# Shaping a minibinder for a MarR-type protein

The target is a helix-turn-helix MarR-type domain-containing protein from Actinomycetota, and the sequence used may represent one domain of it. Its binding site combines several helical segments, a short loop and the C-terminal tail.

Target sequence: MPESGSSVPASVQVWRALQRVYVDLRPELDAQLRRGYGMPASWYDMLVELAGTPRLRMSDLGATMVLSRTRVSRLVTELEARGLVTRETNPADGRSAYVAITVAGRQRLHEATPRHHAVVDQHFAGLGADELGALATALHKVLAEDNP

Starting design: MRRRRRLKLFAVTEVFKYGDTPPVEFVLYFRKSSEDEILEIAEEIKKNMGNAEYYIKKIEEFR

Co-folded model of the target and the binder:
């Protein structure tokens, strides 16, 4: 039986490379944020989402962060215990709660962000400014597609 | 047929300053139908900042 060979499309190769970049970078972010600020990367990620939207439903956080309901609830509980977020019942939907970042949570995010930026910048240090610009432009084109 | 608006991608640079600490900038991505929605979010953030400063430095829209 004849078998035609095929090569992996460039789009798929890009996707696999992006996944690998994420897998390599995230443990480094987690280590550096824990070491410098006692902050798991997962806390940083949730605080970033909440900083951009004053309040979000738990389900919205799960969808945005690609996390299960159980994991979102655990993270919210951890952050709430530290005074970094609050939960409030949604009067219009009595079964759901909104999550909102507190002033203290924004301050903790502010304190950790320079280190977060430095870790990311170092990870990409092998790229020149033109390469970074081209990469950002290409990814922005992909992100700008309005048909999810 | 009019129930859905096209969403646009925005990159928004926000600046936060707490007391005497240096200001910190964030770049956040939003999928919204217009810049006005981002400005409304910013007004809500300003209301809850206490003694901290907050402002939008830049809004960049992508097609």

The binder has 63 residues and presents strands, loops and a helix to the target. One of its loops and the neighboring strands meet the target helix carrying Arg106 and His110. Its helix lies by target Pro54, while other strand residues reach the target's C-terminal region around His140 and Leu143.

All structures and binding outcomes here are computed; none has been measured. Each round edits the current lead, initially the starting design, and is compared with it. Edits always refer to binder positions.

## Round 1: F30H + N48V

Together, F30H and N48V leave predicted affinity about where it was. On the binder's second strand, His30 rests against target Gly52 as phenylalanine did, suggesting that either flat ring can cover this spot. On the binder's helix, Val48 only grazes target Val103, like the asparagine before it. Neither edit is kept.

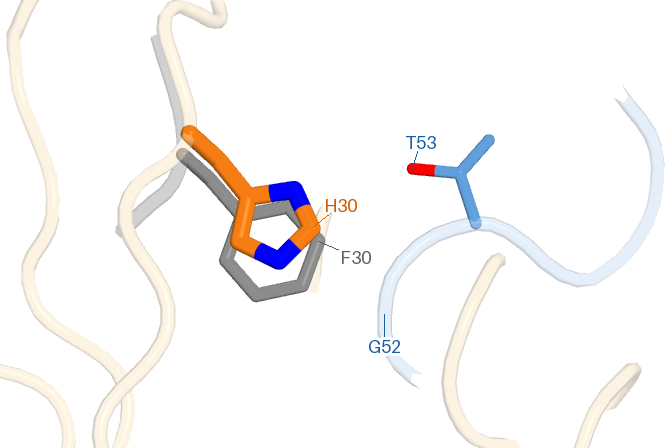
F30H beside target Gly52 and Thr53, with the old side chain gray, the new one orange and target residues blue. Dashes in these pictures mark polar contacts in a single prediction; a bond that most other predictions lack is treated as absent in the text.

## Round 2: I45V

I45V is predicted to be harmless, though it brings no gain. This binder helix residue loses a single carbon and still lies against target Arg106. The shorter branched side chain apparently serves the same purpose, and the lead keeps Ile45.

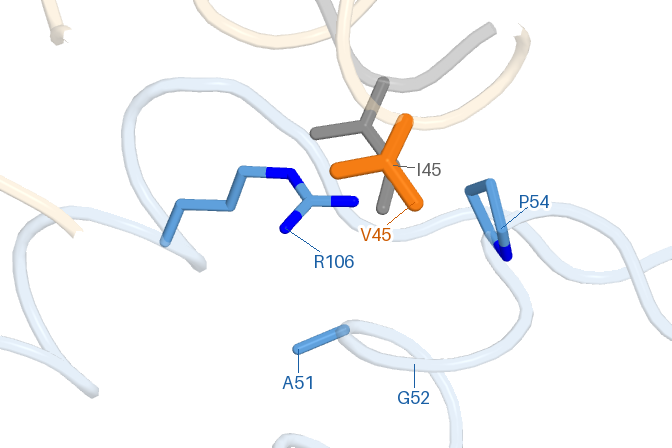
I45V with target Ala51, Gly52, Pro54 and Arg106.

## Round 3: F16Y + R63Q

The pair F16Y and R63Q comes out roughly level in the prediction. On the binder's first strand, Phe16 lay against target Arg106, whereas Tyr16 hydrogen-bonds to that arginine and contacts target His110. The binder's terminal residue 63 stays at the fringe of target Ala144.

Elsewhere, binder Arg6 loses its salt bridge to target Asp146, and binder Tyr18 loses contact with target Arg106. Gains and losses may cancel. The lead is unchanged.

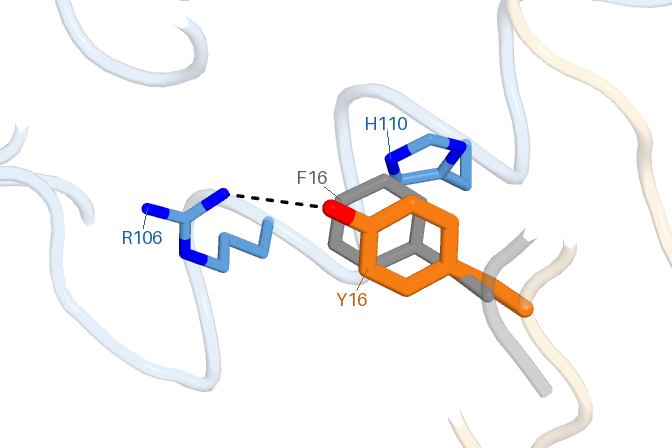
F16Y with target Arg106 and His110.

## Round 4: F62S

With F62S, predicted affinity falls sharply. Phe62, on the binder's third strand, had set its ring against target His140. The serine variant cannot be placed reliably on the target, so its contacts are unknown. A small polar side chain probably cannot replace the broad surface that the ring offers to histidine. Phe62 stays.

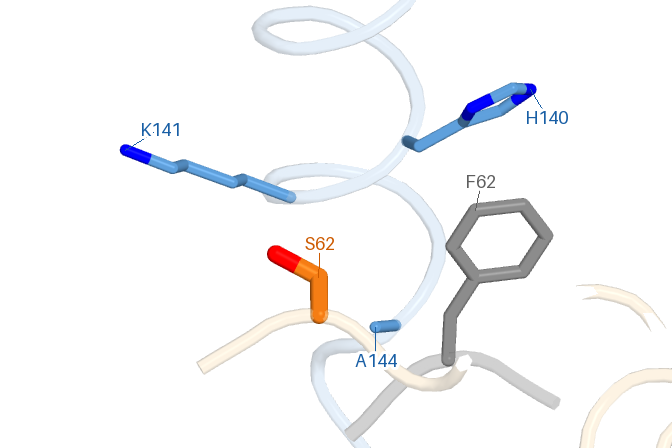
F62S, with the variant laid onto the earlier design's pose, near target His140, Lys141 and Ala144.

## Round 5: Y18F

Y18F comes out ahead in the prediction. This binder loop residue touches target Arg106, Gln107 and His110 both before and after the edit, while binder Arg6 ceases to nestle against target Asp146.

The contacts do not explain the gain. One possibility is that the ring does the useful work, while tyrosine's hydroxyl gives up water without finding a good partner. Y18F enters the lead.

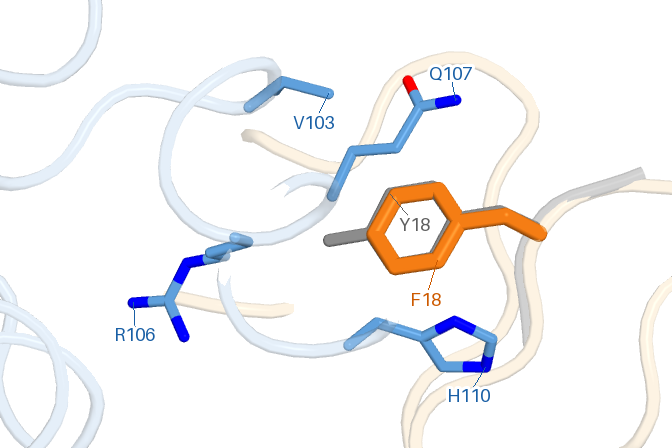
Y18F with target Val103, Arg106, Gln107 and His110.

## Round 6: L28T + N48Q

L28T and N48Q together are predicted to stabilize the complex. Binder Asn48 had scarcely reached target Val103. Longer by one methylene, Gln48 lies against target Pro54 and hydrogen-bonds to both its backbone and target Arg106, linking two parts of the site. On the second strand, binder Leu28 had skimmed target Val48 and Gly52, and Thr28 skims only the glycine.

The glutamine's reach is the more visible explanation, but the paired result cannot separate the edits. Both are carried forward.

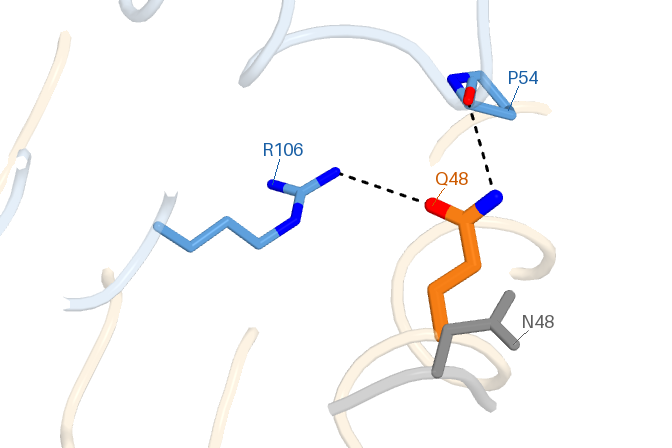
N48Q with target Pro54 and Arg106.

## Round 7: F18Y + Q48N

Predicted affinity is lower with F18Y and Q48N, which restore two starting residues. Binder Tyr18 keeps the same neighbors as phenylalanine. Binder Asn48 gives up the glutamine's hydrogen bonds and only brushes target Val103 and Arg106.

Binder Phe16 also loses contact with target Arg106, and binder Ile45 with target Gly52 and Thr53. Either reversal could contribute to the decline, and neither is adopted.

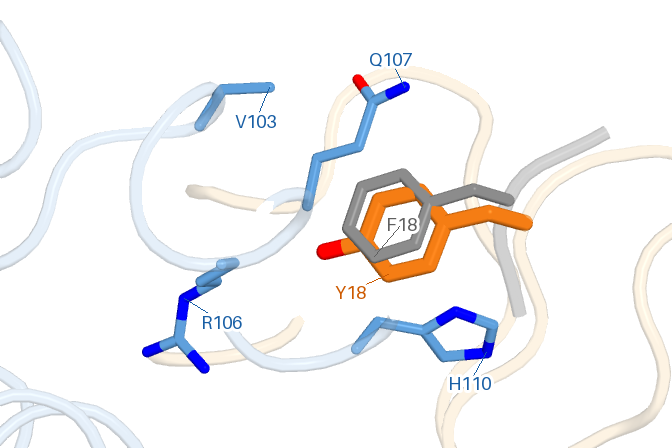
F18Y with target Val103, Arg106, Gln107 and His110.

## Round 8: Y29A

Y29A is predicted to be very harmful. From the binder's second strand, Tyr29 both lay against target His140 and hydrogen-bonded to it. Alanine has neither the ring nor the hydroxyl, and the variant yields no dependable model of the complex. Together with F62S, this suggests that aromatic side chains around target His140 anchor the interface. The lead retains Tyr29.

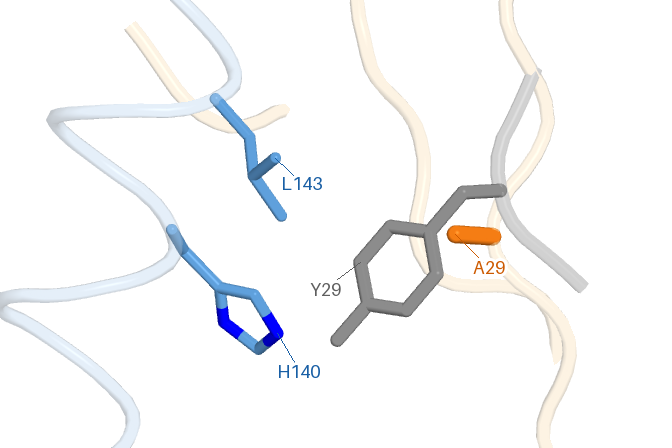
Y29A near target His140 and Leu143.

## Round 9: R31N

R31N comes out behind in the prediction. Arg31, on the binder's second strand, hydrogen-bonded to the backbone of target Leu143, whereas Asn31 makes no lasting contact. Arginine's length probably lets it reach the end of this target helix, and its positive charge should suit the acidic tail that follows. Arg31 remains.

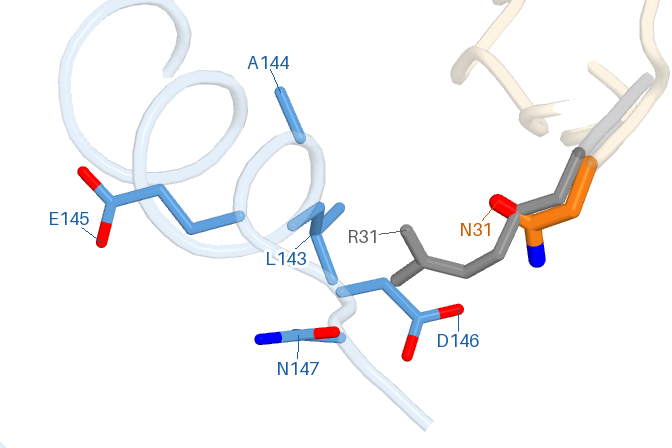
R31N with the target segment from Leu143 to Asn147.

## Round 10: T21S

T21S makes little difference to predicted affinity. Threonine and serine at this binder loop position both sit at the edge of target His110. The edit preserves the hydroxyl and removes a methyl group that seems to contribute little. The lead keeps Thr21.

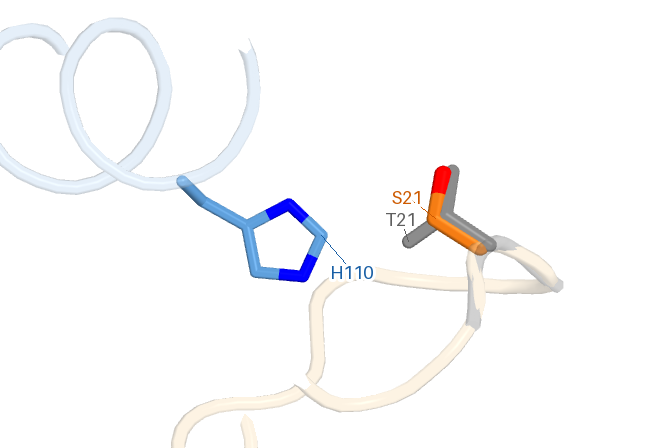
T21S beside target His110.

## Round 11: K32E + Y55E

Combined, K32E and Y55E are predicted to destabilize the complex. These binder positions, on the second and third strands, have no persistent target contact before or after, so direct contacts do not account for the result. The added negative charge may be unfavorable near the target's acidic tail, or the binder's own fold may suffer. Both edits are dropped.

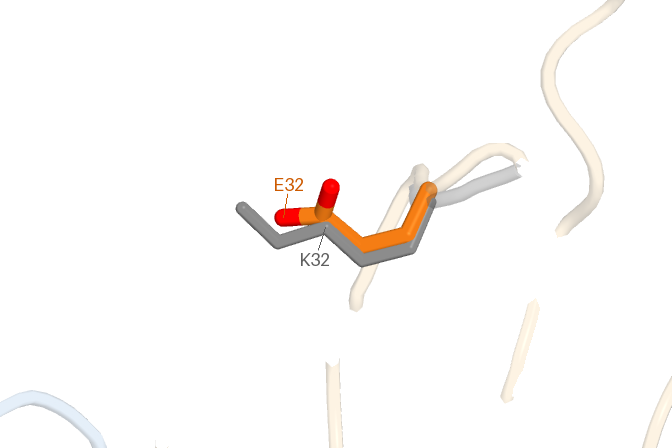
K32E, with no target residue close enough to be drawn.

## Round 12: F26K

Predicted affinity drops steeply with F26K. Phe26, on the binder's second strand, sat against target Leu109 and Thr113. Lys26 makes only glancing contact with target Val48, Ala51, Gly52 and Leu109.

The disturbance spreads: binder Phe16 leaves target Arg106, binder Ile45 leaves target Thr53, and binder Gln48 loses its hydrogen bond to the backbone of target Pro54. A flexible, charged side chain is likely a poor substitute for a ring on this largely nonpolar patch. Phe26 is retained.

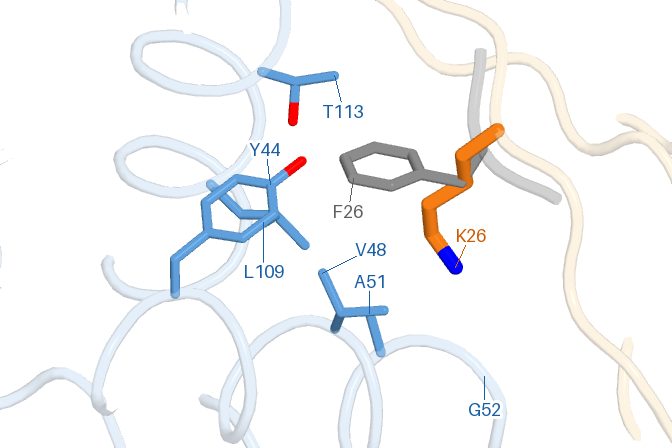
F26K with target Tyr44, Val48, Ala51, Gly52, Leu109 and Thr113.

## Round 13: F18Y

On its own, F18Y lowers predicted affinity. The binder's ring again meets target Arg106, Gln107 and His110. As in round 7, binder Phe16 loses target Arg106, and binder Ile45 loses target Gly52 and Thr53.

The added hydroxyl is therefore enough to produce those losses in the model, perhaps by slightly shifting how the binder sits. It also means that round 7 cannot establish a separate cost for Q48N. Phe18 stays.

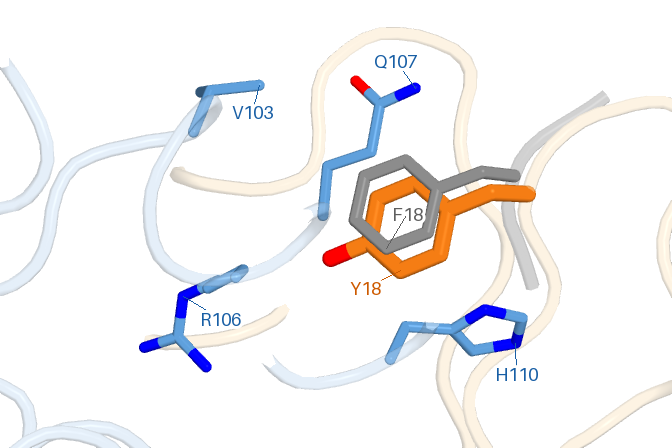
F18Y among target Val103, Arg106, Gln107 and His110.

## Round 14: L9M + F26V

The variant carrying L9M and F26V falls behind in the prediction. On the first strand, binder Met9 keeps leucine's contact with target Leu143 but not with Ala144. Binder Val26 merely brushes target Val48 and Thr113, without the ring's close fit against target Leu109 and Thr113.

New contacts of binder Tyr29 with target Leu143 and binder Phe62 with target Ala144 come alongside the loss of binder Phe16 from target Arg106. The result fits a need for nonpolar bulk at position 26, although L9M may share responsibility. Neither edit is kept.

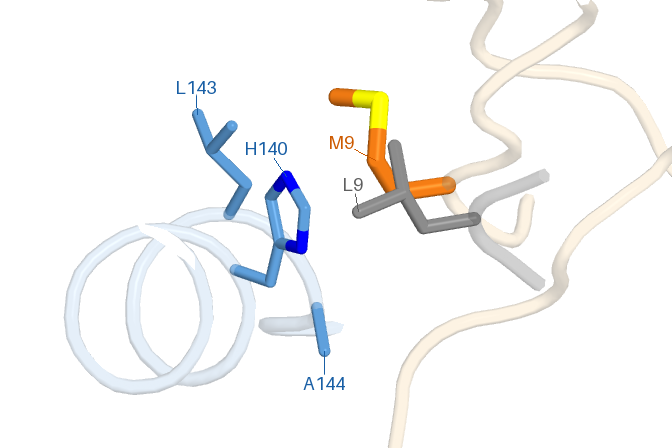
L9M with target His140, Leu143 and Ala144.

## Round 15: F16M + T28N

Predicted affinity rises with F16M and T28N. Binder Phe16 had contacted target Arg106 and formed a backbone hydrogen bond with target His110. Met16 lacks that bond but fits against target Arg106, Leu109 and His110, possibly because a flexible chain follows the helix surface better than a rigid ring.

Binder Asn28 lightly touches target Val48 as well as Gly52, which the threonine already grazed. The credit cannot be divided, and both edits join the lead.

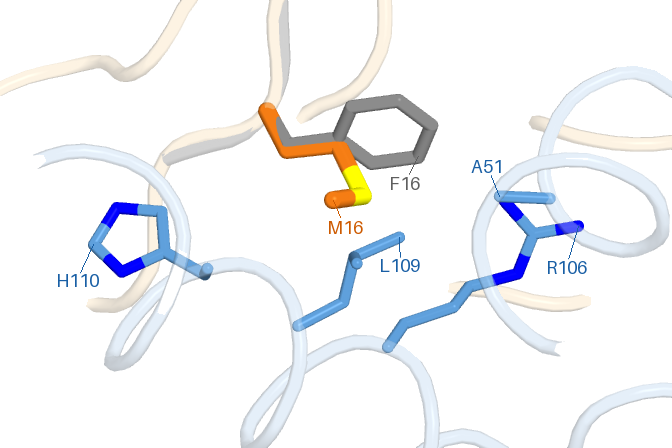
F16M with target Ala51, Arg106, Leu109 and His110.

## Round 16: E14H

E14H is predicted to be helpful. On the binder's first strand, Glu14 hovered at the edge of target Ala51 and Gly52, whereas His14 settles against Gly52. Glycine leaves the backbone exposed, which plausibly suits a flat ring better than a charged carboxylate.

The surroundings also adjust. Binder Thr21 gains a hydrogen bond to target His110, and binder Phe26 trades target Leu109 and Thr113 for target Val48 and Ala51. The benefit may partly reflect this rearrangement. His14 becomes part of the lead.

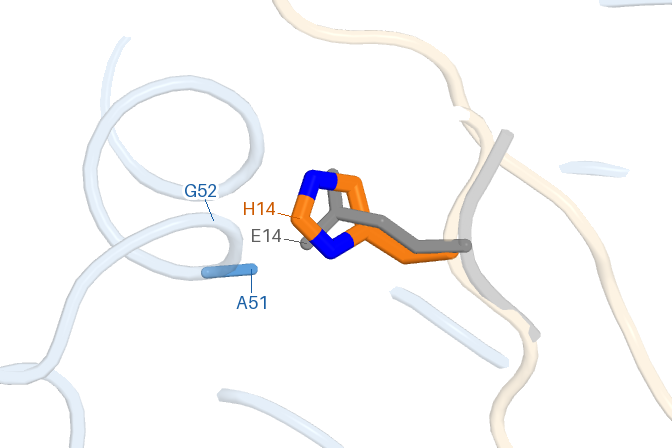
E14H with target Ala51 and Gly52.

## Round 17: M16W + P22F

M16W with P22F is predicted to be harmful. Binder Trp16 contacts target Ala51 in place of methionine's partners, target Arg106, Leu109 and His110. The bulky indole may not fit where methionine lay.

Binder Phe22 preserves the proline's backbone hydrogen bond to target His110, though removing proline could loosen the loop. Either edit may be responsible, and the lead takes neither.

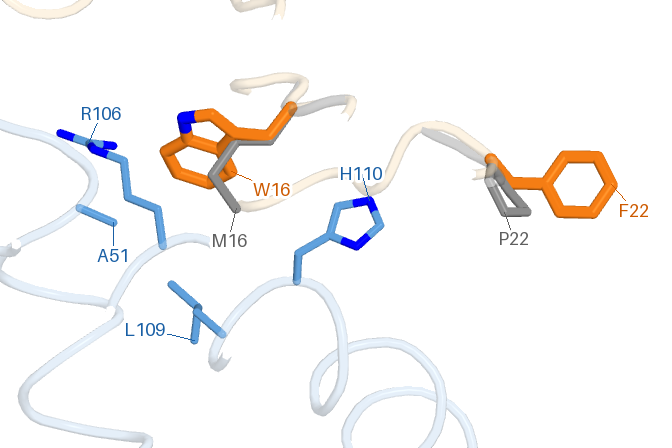
M16W and P22F with target Ala51, Arg106, Leu109 and His110.

## Round 18: A11V + I45V

A11V and I45V together leave predicted affinity essentially unchanged. On the first strand, binder Val11 reaches target His140, where alanine had no consistent contact. Binder Val45 keeps only target Thr53 from isoleucine's contacts with Gly52, Thr53 and Pro54, and binder Ile41 shifts from target Pro54 to Thr53. The changes may offset one another, or each may matter little. Neither is carried forward.

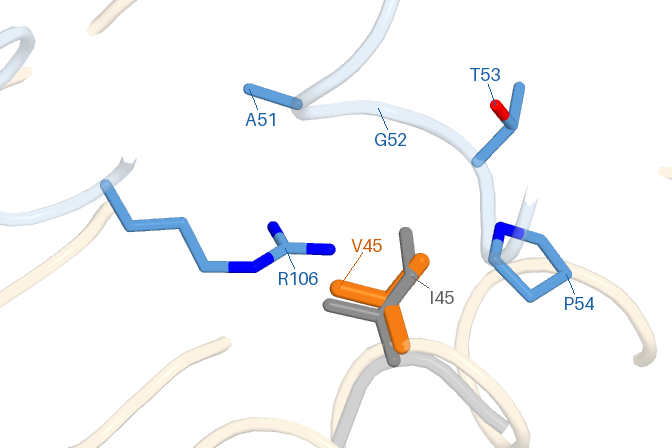
I45V with target Ala51, Gly52, Thr53, Pro54 and Arg106.

## The resulting design

The best design is the lead from round 16, which differs from the start by E14H + F16M + Y18F + L28N + N48Q. Its predicted affinity is far higher than that of the starting design, and its interface is modelled with confidence.

Final design: MRRRRRLKLFAVTHVMKFGDTPPVEFVNYFRKSSEDEILEIAEEIKKQMGNAEYYIKKIEEFR

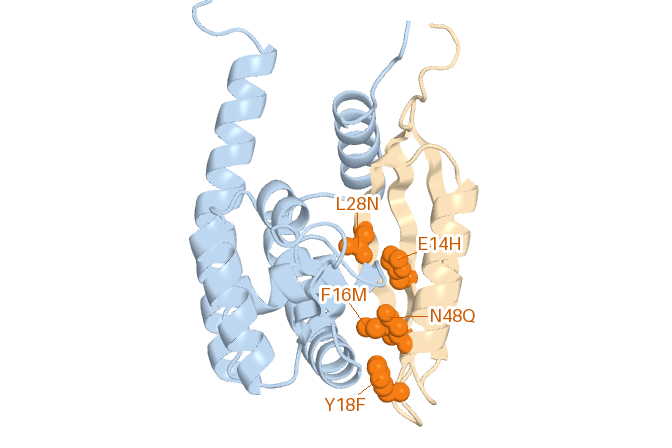
The whole final complex, with the target pale blue, the binder pale orange and the side chains that differ from the start shown as orange spheres.

## What this target wants from a binder

At the target's C-terminal region, the predictions favor aromatic side chains at binder positions 29 and 62, both against target His140. They also favor the reach of binder Arg31, which in the final model bonds to the backbone of target Leu143 and forms a salt bridge with target Glu145. Binder Leu9 covers target Leu143 and Ala144.

Around target Val48, Ala51 and Gly52, the predictions favor rings, particularly phenylalanine at binder position 26 and histidine at 14. Binder Phe30 also covers the glycine, and binder Asn28 hydrogen-bonds to the backbone of target Val48.

Along the target helix bearing Arg106 and His110, phenylalanine is favored over tyrosine at binder position 18. Flexible Met16 and the longer amide of Gln48, which bridges target Pro54 and Arg106, belong to the preferred binder too, although each arrived with a second edit. Binder Ile41, Glu44 and Ile45 flank target Pro54, with Glu44 also forming a salt bridge to target Arg55. Conservative changes at binder positions 21 and 45 appear to be tolerated.

The predictions argue most strongly against small side chains at binder positions 29 and 62 and against lysine at 26. They also disfavor asparagine at 31 and the extra hydroxyl at 18. Valine at 26, tryptophan at 16 and glutamates at 32 and 55 warrant caution, though the evidence comes only from paired edits.